Engineer: The target is an Rv0623-like transcription factor from Shimia: MTVDELLKQARNLSEEIKGTEGQERYDLHQKLHRAIENIRLQGGHVPAYLRDLDLDLVDEEVEDVFDNMPV

The starting nanobody, numbered sequentially rather than by an antibody scheme, is: QVQLVESGGGLVQAGGSLRLSCAASGLTSRILDMGWFRQAPGKEREFVAAIKRSGSTKYADSVKGRFTISRDNSKNTQYLQMNSLKPEDTAVYYCAALSLRGGLNIEYDIYWGQGTQVTVSS

The predicted pose of the binder on its target:
Amino acid sequence: MTVDELLKQARNLSEEIKGTEGQERYDLHQKLHRAIENIRLQGGHVPAYLRDLDLDLVDEEVEDVFDNMPV
Amino acid sequence: QVQLVESGGGLVQAGGSLRLSCAASGLTSRILDMGWFRQAPGKEREFVAAIKRSGSTKYADSVKGRFTISRDNSKNTQYLQMNSLKPEDTAVYYCAALSLRGGLNIEYDIYWGQGTQVTVSS
Repeated sequence: MTVDELLKQARNLSEEIKGTEGQERYDLHQKLHRAIENIRLQGGHVPAYLRDLDLDLVDEEVEDVFDNMPV
Repeated sequence: QVQLVESGGGLVQAGGSLRLSCAASGLTSRILDMGWFRQAPGKEREFVAAIKRSGSTKYADSVKGRFTISRDNSKNTQYLQMNSLKPEDTAVYYCAALSLRGGLNIEYDIYWGQGTQVTVSS
């Protein structure tokens, strides 16, 4: 896919994610993350709102890492 | 490739206060959770506090109500305000940061600071 096609895909995914929960939200996020990283691999620029959404969704998924670390 | 540098440790009398800082440098654009751990001599490292990108916080029961974690995302810096200090709080305090690894799969790395000594005398 071209950078323009990947950007369209990422924008559509960002809208689809709104209001989702659980497995549906996780699955849509995996697709969004891959689209963003593929843009970067092709030397494209990722808009700040997509980058921040990706990080926020990772932040949701990585909860309790520090307070559950093994001794 | 994230470097963490702690500051603000020292000697304080019981009931006193200290403010720890932890500044992140390097590839900071992908930092997620930040937090603090501590280790007293002869004990295992234990969780103290964590703060998410959202600002949501968690604390160990032993410090709730006395310690406050905060972060300034524009400076990639986190702080631990420690009030009503007790001799039992004596430890080396380590800051930590979780960072998103680059790549198509969502993976992350944990980075640690060098530690700063906090000593609370009675």

Analyst: All structures and binding outcomes here are computed predictions, not experimental measurements.

Engineer: What does the first trial, Gly102Phe + Gly103Tyr in the binder's CDR3, do?

Analyst: Predicted binding is about unchanged, so the starting design remains the current lead. Phe102 reaches target Arg40, but position 103 loses its backbone hydrogen bond to target Glu37 while keeping the one to His33. Gains and losses may cancel.

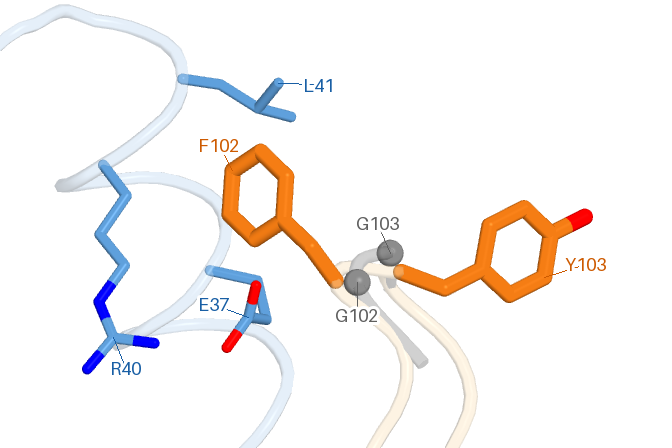
Gly102Phe + Gly103Tyr, with old side chains gray, new ones orange, and target Glu37, Arg40 and Leu41 blue. Each close-up shows one of several predicted models, with close polar atoms joined by dashes; only those that persist from model to model count as bonds in the text.

Engineer: And Arg53Leu + Ser54Lys in CDR2?

Analyst: The pair performs about equally in silico and is dropped. Leu53 still touches target Leu55 but loses arginine's salt bridge to Asp56 and its contacts with Asp59. The new Lys54 lies against target Asp56, so its positive charge may compensate.

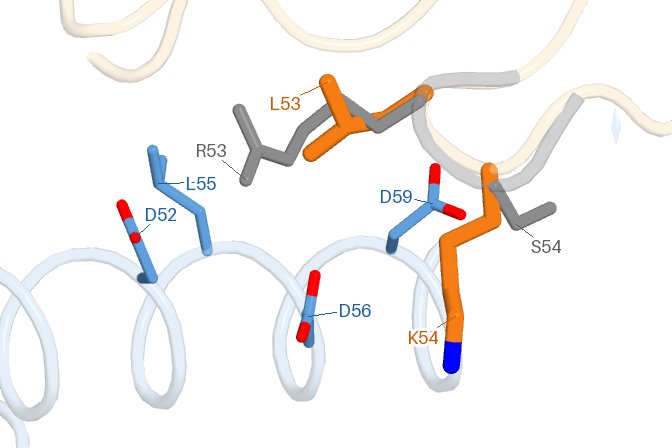
Arg53Leu + Ser54Lys beside target Leu55, Asp56 and Asp59.

Engineer: What about Leu100Pro + Ile106Leu in CDR3?

Analyst: That is expected to hurt. Leu100 rests on target Leu55 and Val58, whereas proline finds no stable partner. Position 106 trades target His33 and Val58 for His29. Lost hydrophobic contact is a plausible cause, and either swap could be responsible.

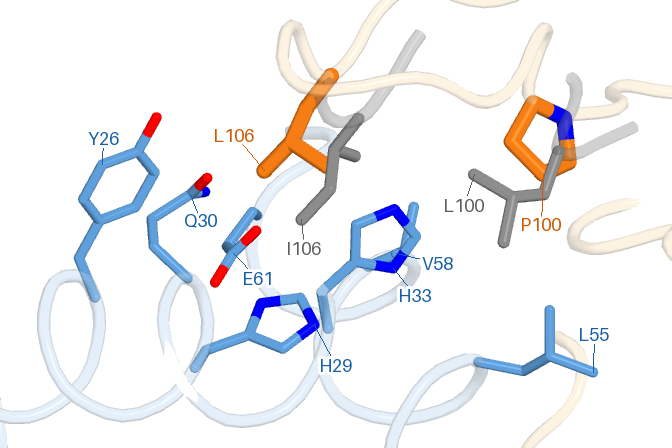
Leu100Pro + Ile106Leu with target His29, His33, Leu55 and Val58.

Engineer: How does Leu98Pro + Gly102Tyr fare in the same loop?

Analyst: It underperforms in silico. Pro98 keeps target Val62 and Phe66 but loses Val65, while Tyr102 meets target His33. Other contacts shift too, with binder Leu32 leaving target Leu55 and Val58. Proline's constrained backbone may reshape the loop, though this trial doesn't isolate it.

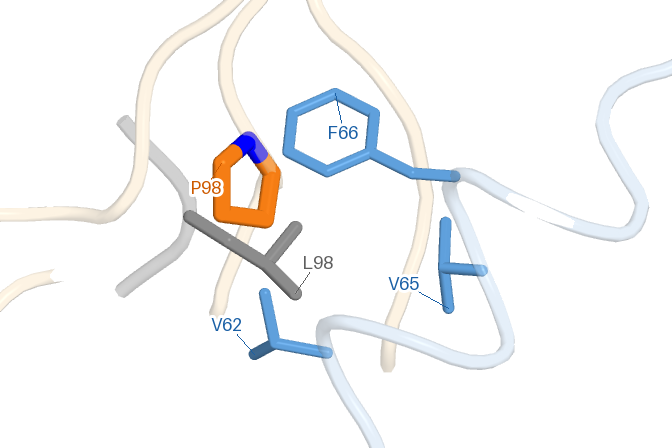
Leu98Pro near target Val62, Val65 and Phe66.

Engineer: What does Ala50Val do in CDR2?

Analyst: No real change is predicted, so alanine stays. Both side chains touch target Phe66, and valine's extra bulk finds no new partner.

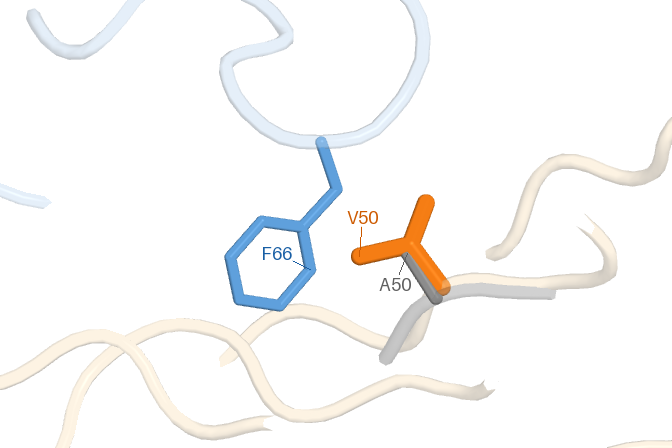
Ala50Val next to target Phe66.

Engineer: And Arg30Leu + Ile106Leu, in CDR1 and CDR3?

Analyst: Together they are predicted to weaken binding. Arg30's salt bridge to target Glu37 disappears, and Leu30 only grazes target Leu55. Leu106 keeps target His33 but loses Val58. Both trials with Ile106Leu lose that contact, which casts suspicion on the swap without isolating it.

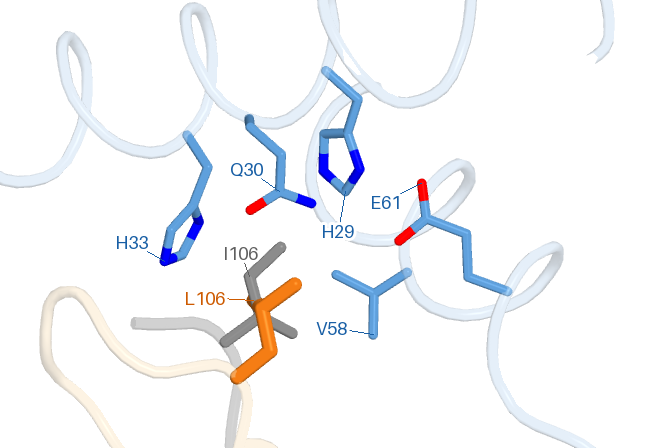
Ile106Leu among target His29, Gln30, His33 and Val58.

Engineer: What comes of Asp33Gln + Lys52Arg, in CDR1 and CDR2?

Analyst: It outperforms the start by a wide margin in silico and becomes the current lead. Binder Asp33 sits near target Asp59, a like charge. Neutral Gln33 instead hydrogen-bonds to the target backbone at Glu63 and Val65. Arg52 retains lysine's salt bridge and hydrogen bond to target Asp59, and its broader charged group adds a bridge to Asp64 and a bond to the Val62 backbone. Less repulsion and richer hydrogen bonding probably explain the gain, but the credit belongs to the pair.

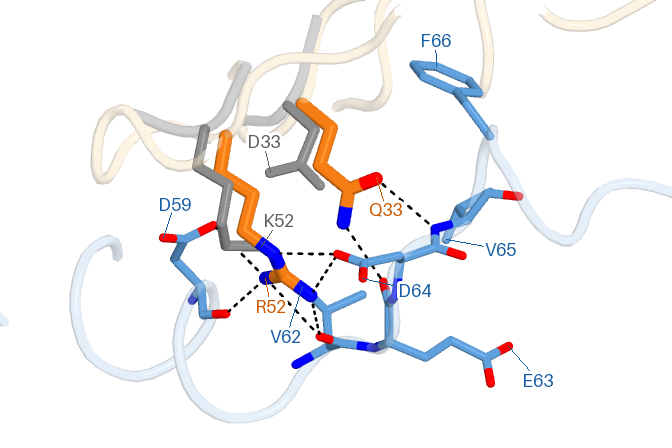
Asp33Gln + Lys52Arg with target Asp59 and Val62 through Phe66.

Engineer: From there, what about Gly35Phe + Arg52Lys, in the same loops?

Analyst: Predicted binding weakens sharply. Phe35 reaches target Val65, Phe66 and Met69, but binder Gln33 loses its bonds to the target backbone. Lys52 also gives up target Val62 and Asp64. The ring may displace the target loop, although the return to lysine could matter too.

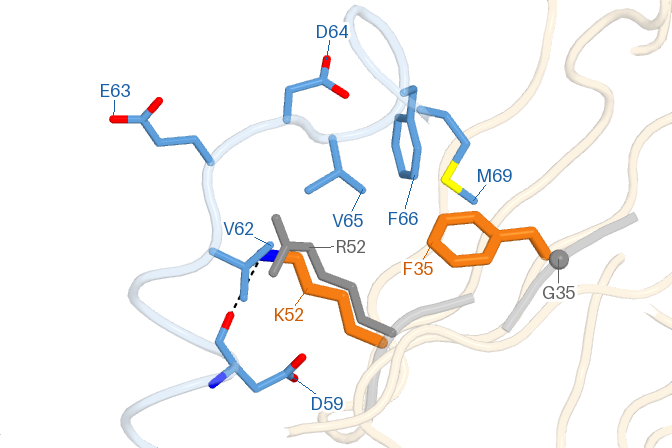
Gly35Phe + Arg52Lys facing target Asp59, Val62 through Phe66, and Met69.

Engineer: Does Leu100Met in CDR3 change anything?

Analyst: It is expected to make little difference and isn't kept. Methionine retains target Val58 and adds His33, while binder Lys58 loses target Asp67. Either hydrophobic side chain seems adequate here.

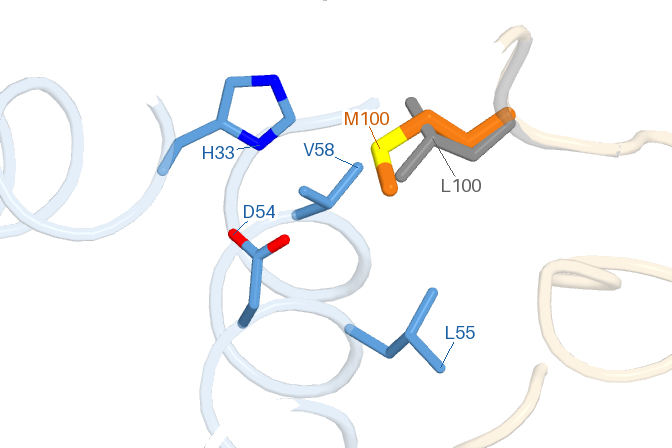
Leu100Met near target His33, Leu55 and Val58.

Engineer: And Lys58Tyr in CDR2?

Analyst: This swap is predicted to strengthen binding and joins the current lead. Tyrosine gives up the salt bridge to target Asp64 but still lies against Asp64 and Asp67. It also touches target Phe66 and hydrogen-bonds to the backbone of Val65 and Phe66. A ring bearing a hydroxyl apparently suits this loop better than a flexible positive side chain.

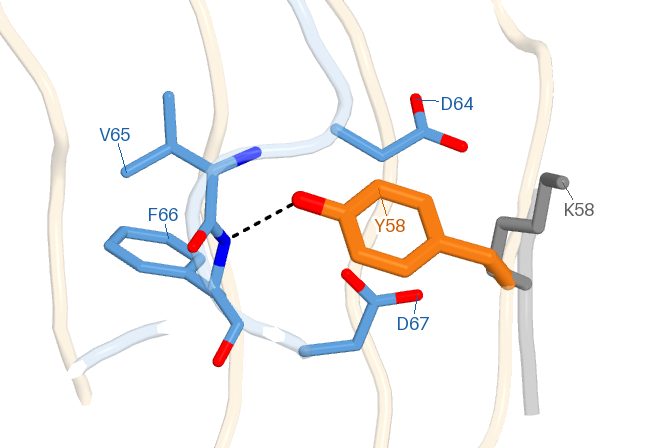
Lys58Tyr alongside target Asp64, Val65, Phe66 and Asp67.

Engineer: What happens with Gln33Gly in CDR1?

Analyst: It is expected to hurt badly. Without a side chain, position 33 loses its hydrogen bonds to the target backbone at Glu63 and Val65. Binder Arg52 gains a salt bridge to target Glu63, while binder Arg30 loses its bridge to target Glu37. This suggests glutamine contributes more than the mere removal of aspartate's charge.

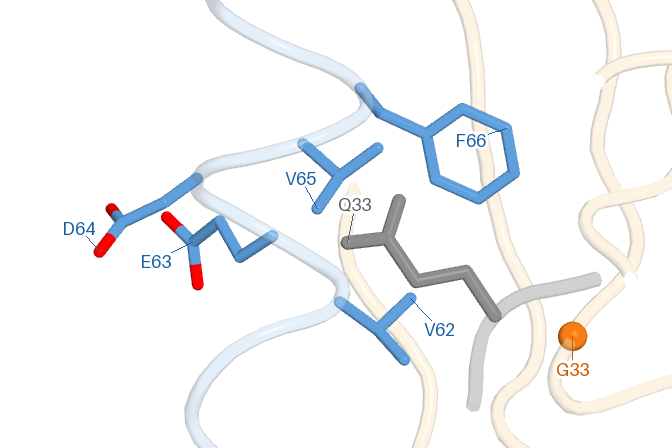
Gln33Gly beside target Val62 through Phe66.

Engineer: How about Ile106Phe in CDR3?

Analyst: It outperforms the current lead in silico and is carried forward. Phenylalanine keeps target His33 and Val58 and extends to His29 and Gln30. The larger, flat ring probably covers this helical surface more fully than isoleucine or leucine.

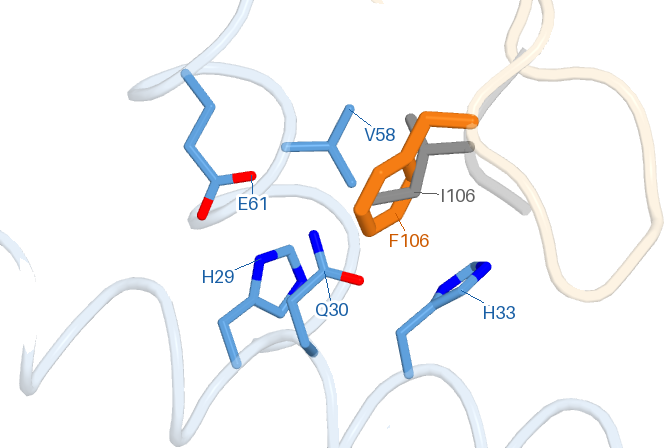
Ile106Phe with target His29, Gln30, His33 and Val58.

Engineer: What does Arg53Lys do in CDR2?

Analyst: Binding is predicted to weaken. Lysine preserves contact with target Leu55 and Asp59 and the salt bridge to Asp56, but loses the bridge to Asp52. Arginine's longer reach may let it engage both acids in the current lead.

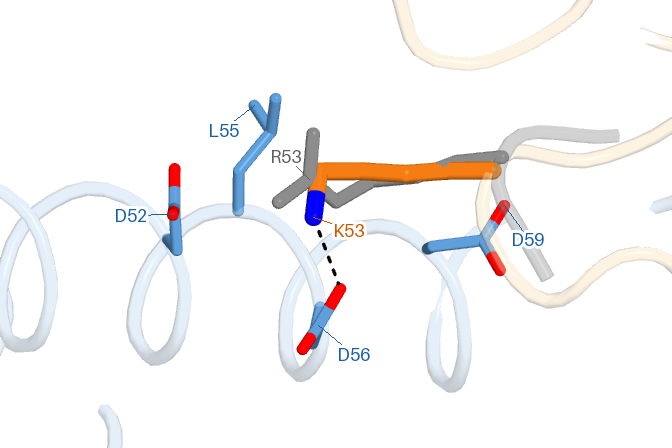
Arg53Lys facing target Asp52, Leu55, Asp56 and Asp59.

Engineer: And Gly35Leu in CDR1?

Analyst: It underperforms severely in silico. Glycine only brushes target Phe66. Leucine reaches target Met69, but binder Gln33 loses its bonds to the target backbone and binder Phe37 loses target Phe66. As with phenylalanine here, bulk seems to disturb the seating of the target loop.

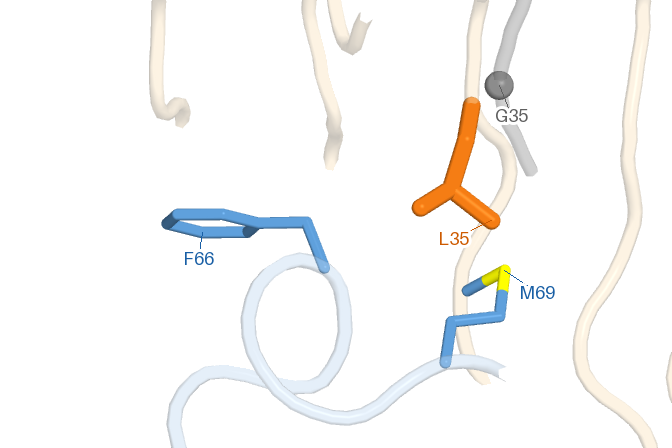
Gly35Leu near target Phe66 and Met69.

Engineer: What is the outcome for Gln33Ala + Arg53Glu, in CDR1 and CDR2?

Analyst: The pair is predicted to weaken binding greatly. Ala33 touches target Val62 and Phe66 but cannot replace glutamine's hydrogen bonds. Glu53 loses the bridges to target Asp52 and Asp56 and holds no lasting contact, plausibly because those acids repel it. Both swaps may contribute.

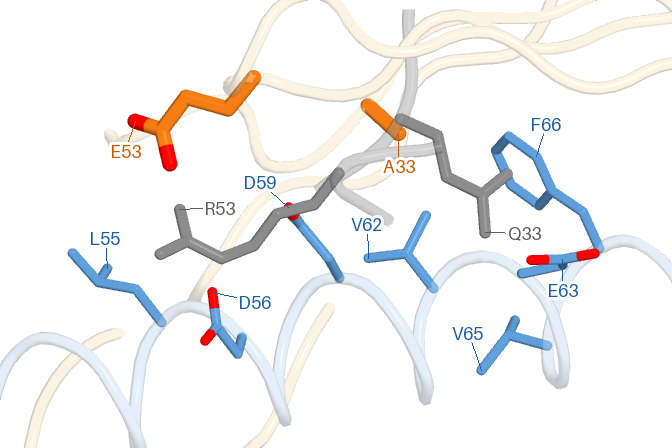
Gln33Ala + Arg53Glu with target Asp56, Asp59, Val62, Glu63, Val65 and Phe66.

Engineer: And Leu32Phe + Arg52Thr, in those same loops?

Analyst: That is expected to hurt a great deal. In the current lead, Leu32 touches target Val58, and Arg52 bonds with target Asp59, Val62 and Asp64. The variant cannot be placed reliably on the target, so its contacts can't explain the result.

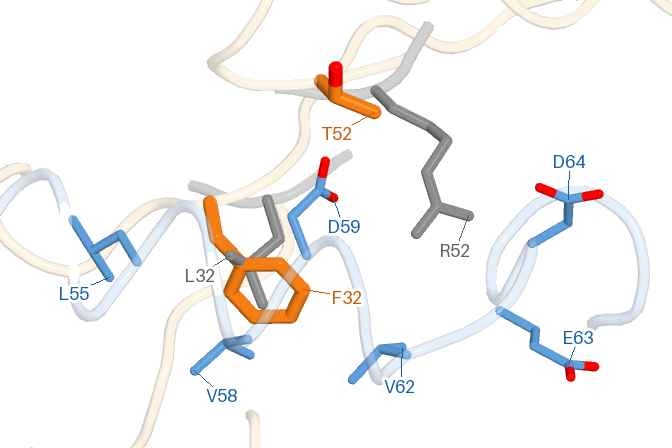
Leu32Phe + Arg52Thr with target Val58, Asp59, Val62 and Asp64.

Engineer: How does Ile110Pro in CDR3 fare?

Analyst: It underperforms in silico. Isoleucine rests against target Met69, which proline scarcely reaches. Binder Trp112 picks up target Val71, apparently too little to offset the lost contact or a possible backbone distortion.

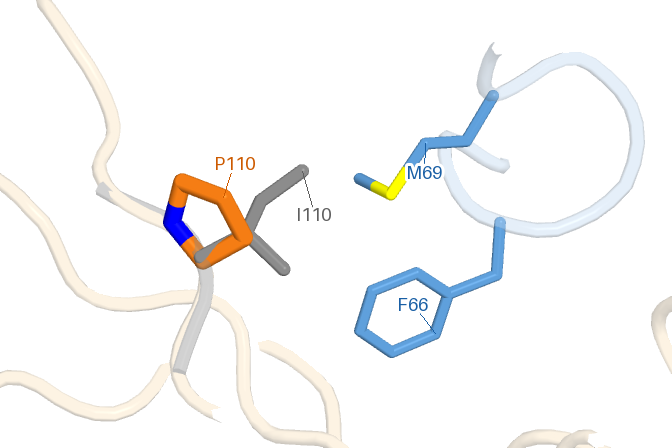
Ile110Pro beside target Phe66 and Met69.

Engineer: What about Tyr58Glu in CDR2?

Analyst: The swap is expected to hurt. It removes the ring's contacts and the hydrogen bonds to the target backbone at Val65 and Phe66. It also puts a negative charge near target Asp64 and Asp67, where repulsion is likely.

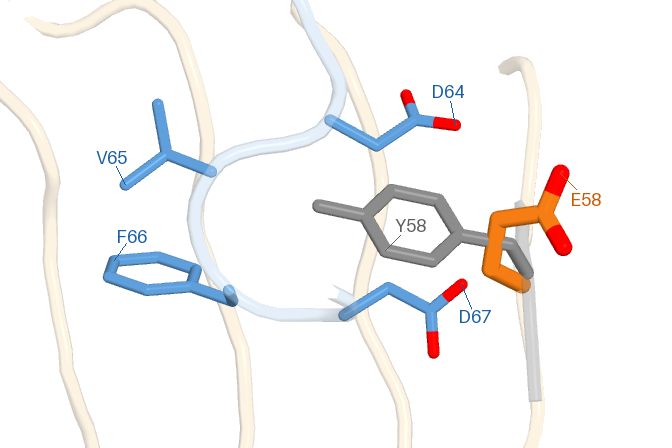
Tyr58Glu near target Asp64, Val65, Phe66 and Asp67.

Engineer: Which design is best overall?

Analyst: The one carrying Asp33Gln + Lys52Arg + Lys58Tyr + Ile106Phe. It far outperforms the start in silico, with a confidently predicted interface. Its sequence is: QVQLVESGGGLVQAGGSLRLSCAASGLTSRILQMGWFRQAPGKEREFVAAIRRSGSTYYADSVKGRFTISRDNSKNTQYLQMNSLKPEDTAVYYCAALSLRGGLNFEYDIYWGQGTQVTVSS

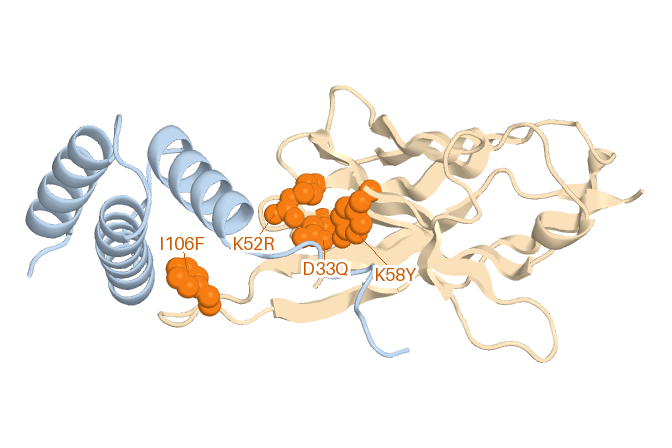
The whole final complex, with the target pale blue, the binder pale orange and side chains that differ from the start as orange spheres.

Engineer: So what does this target want from a binder?

Analyst: The predictions favor side chains that hydrogen-bond to the backbone of the target's Val62 to Phe66 loop: binder Gln33, Arg52 and Tyr58, although Arg52 is never varied alone. Around the target's acids, they favor arginine, with binder Arg52 bridging Asp59 and Asp64 and binder Arg53 bridging Asp52 and Asp56.

They also favor an aromatic ring at binder position 106, against target His29, Gln30, His33 and Val58. Hydrophobic binder residues Phe37, Phe47, Leu98 and Ile110 cover target Phe66 and Met69. Binder position 50 tolerates alanine or valine, and position 100 leucine or methionine.

On the binder, the predictions argue against acids at 33, 53 and 58, a tiny side chain at 33, bulk in place of Gly35, and proline at 110 and probably at 98 and 100.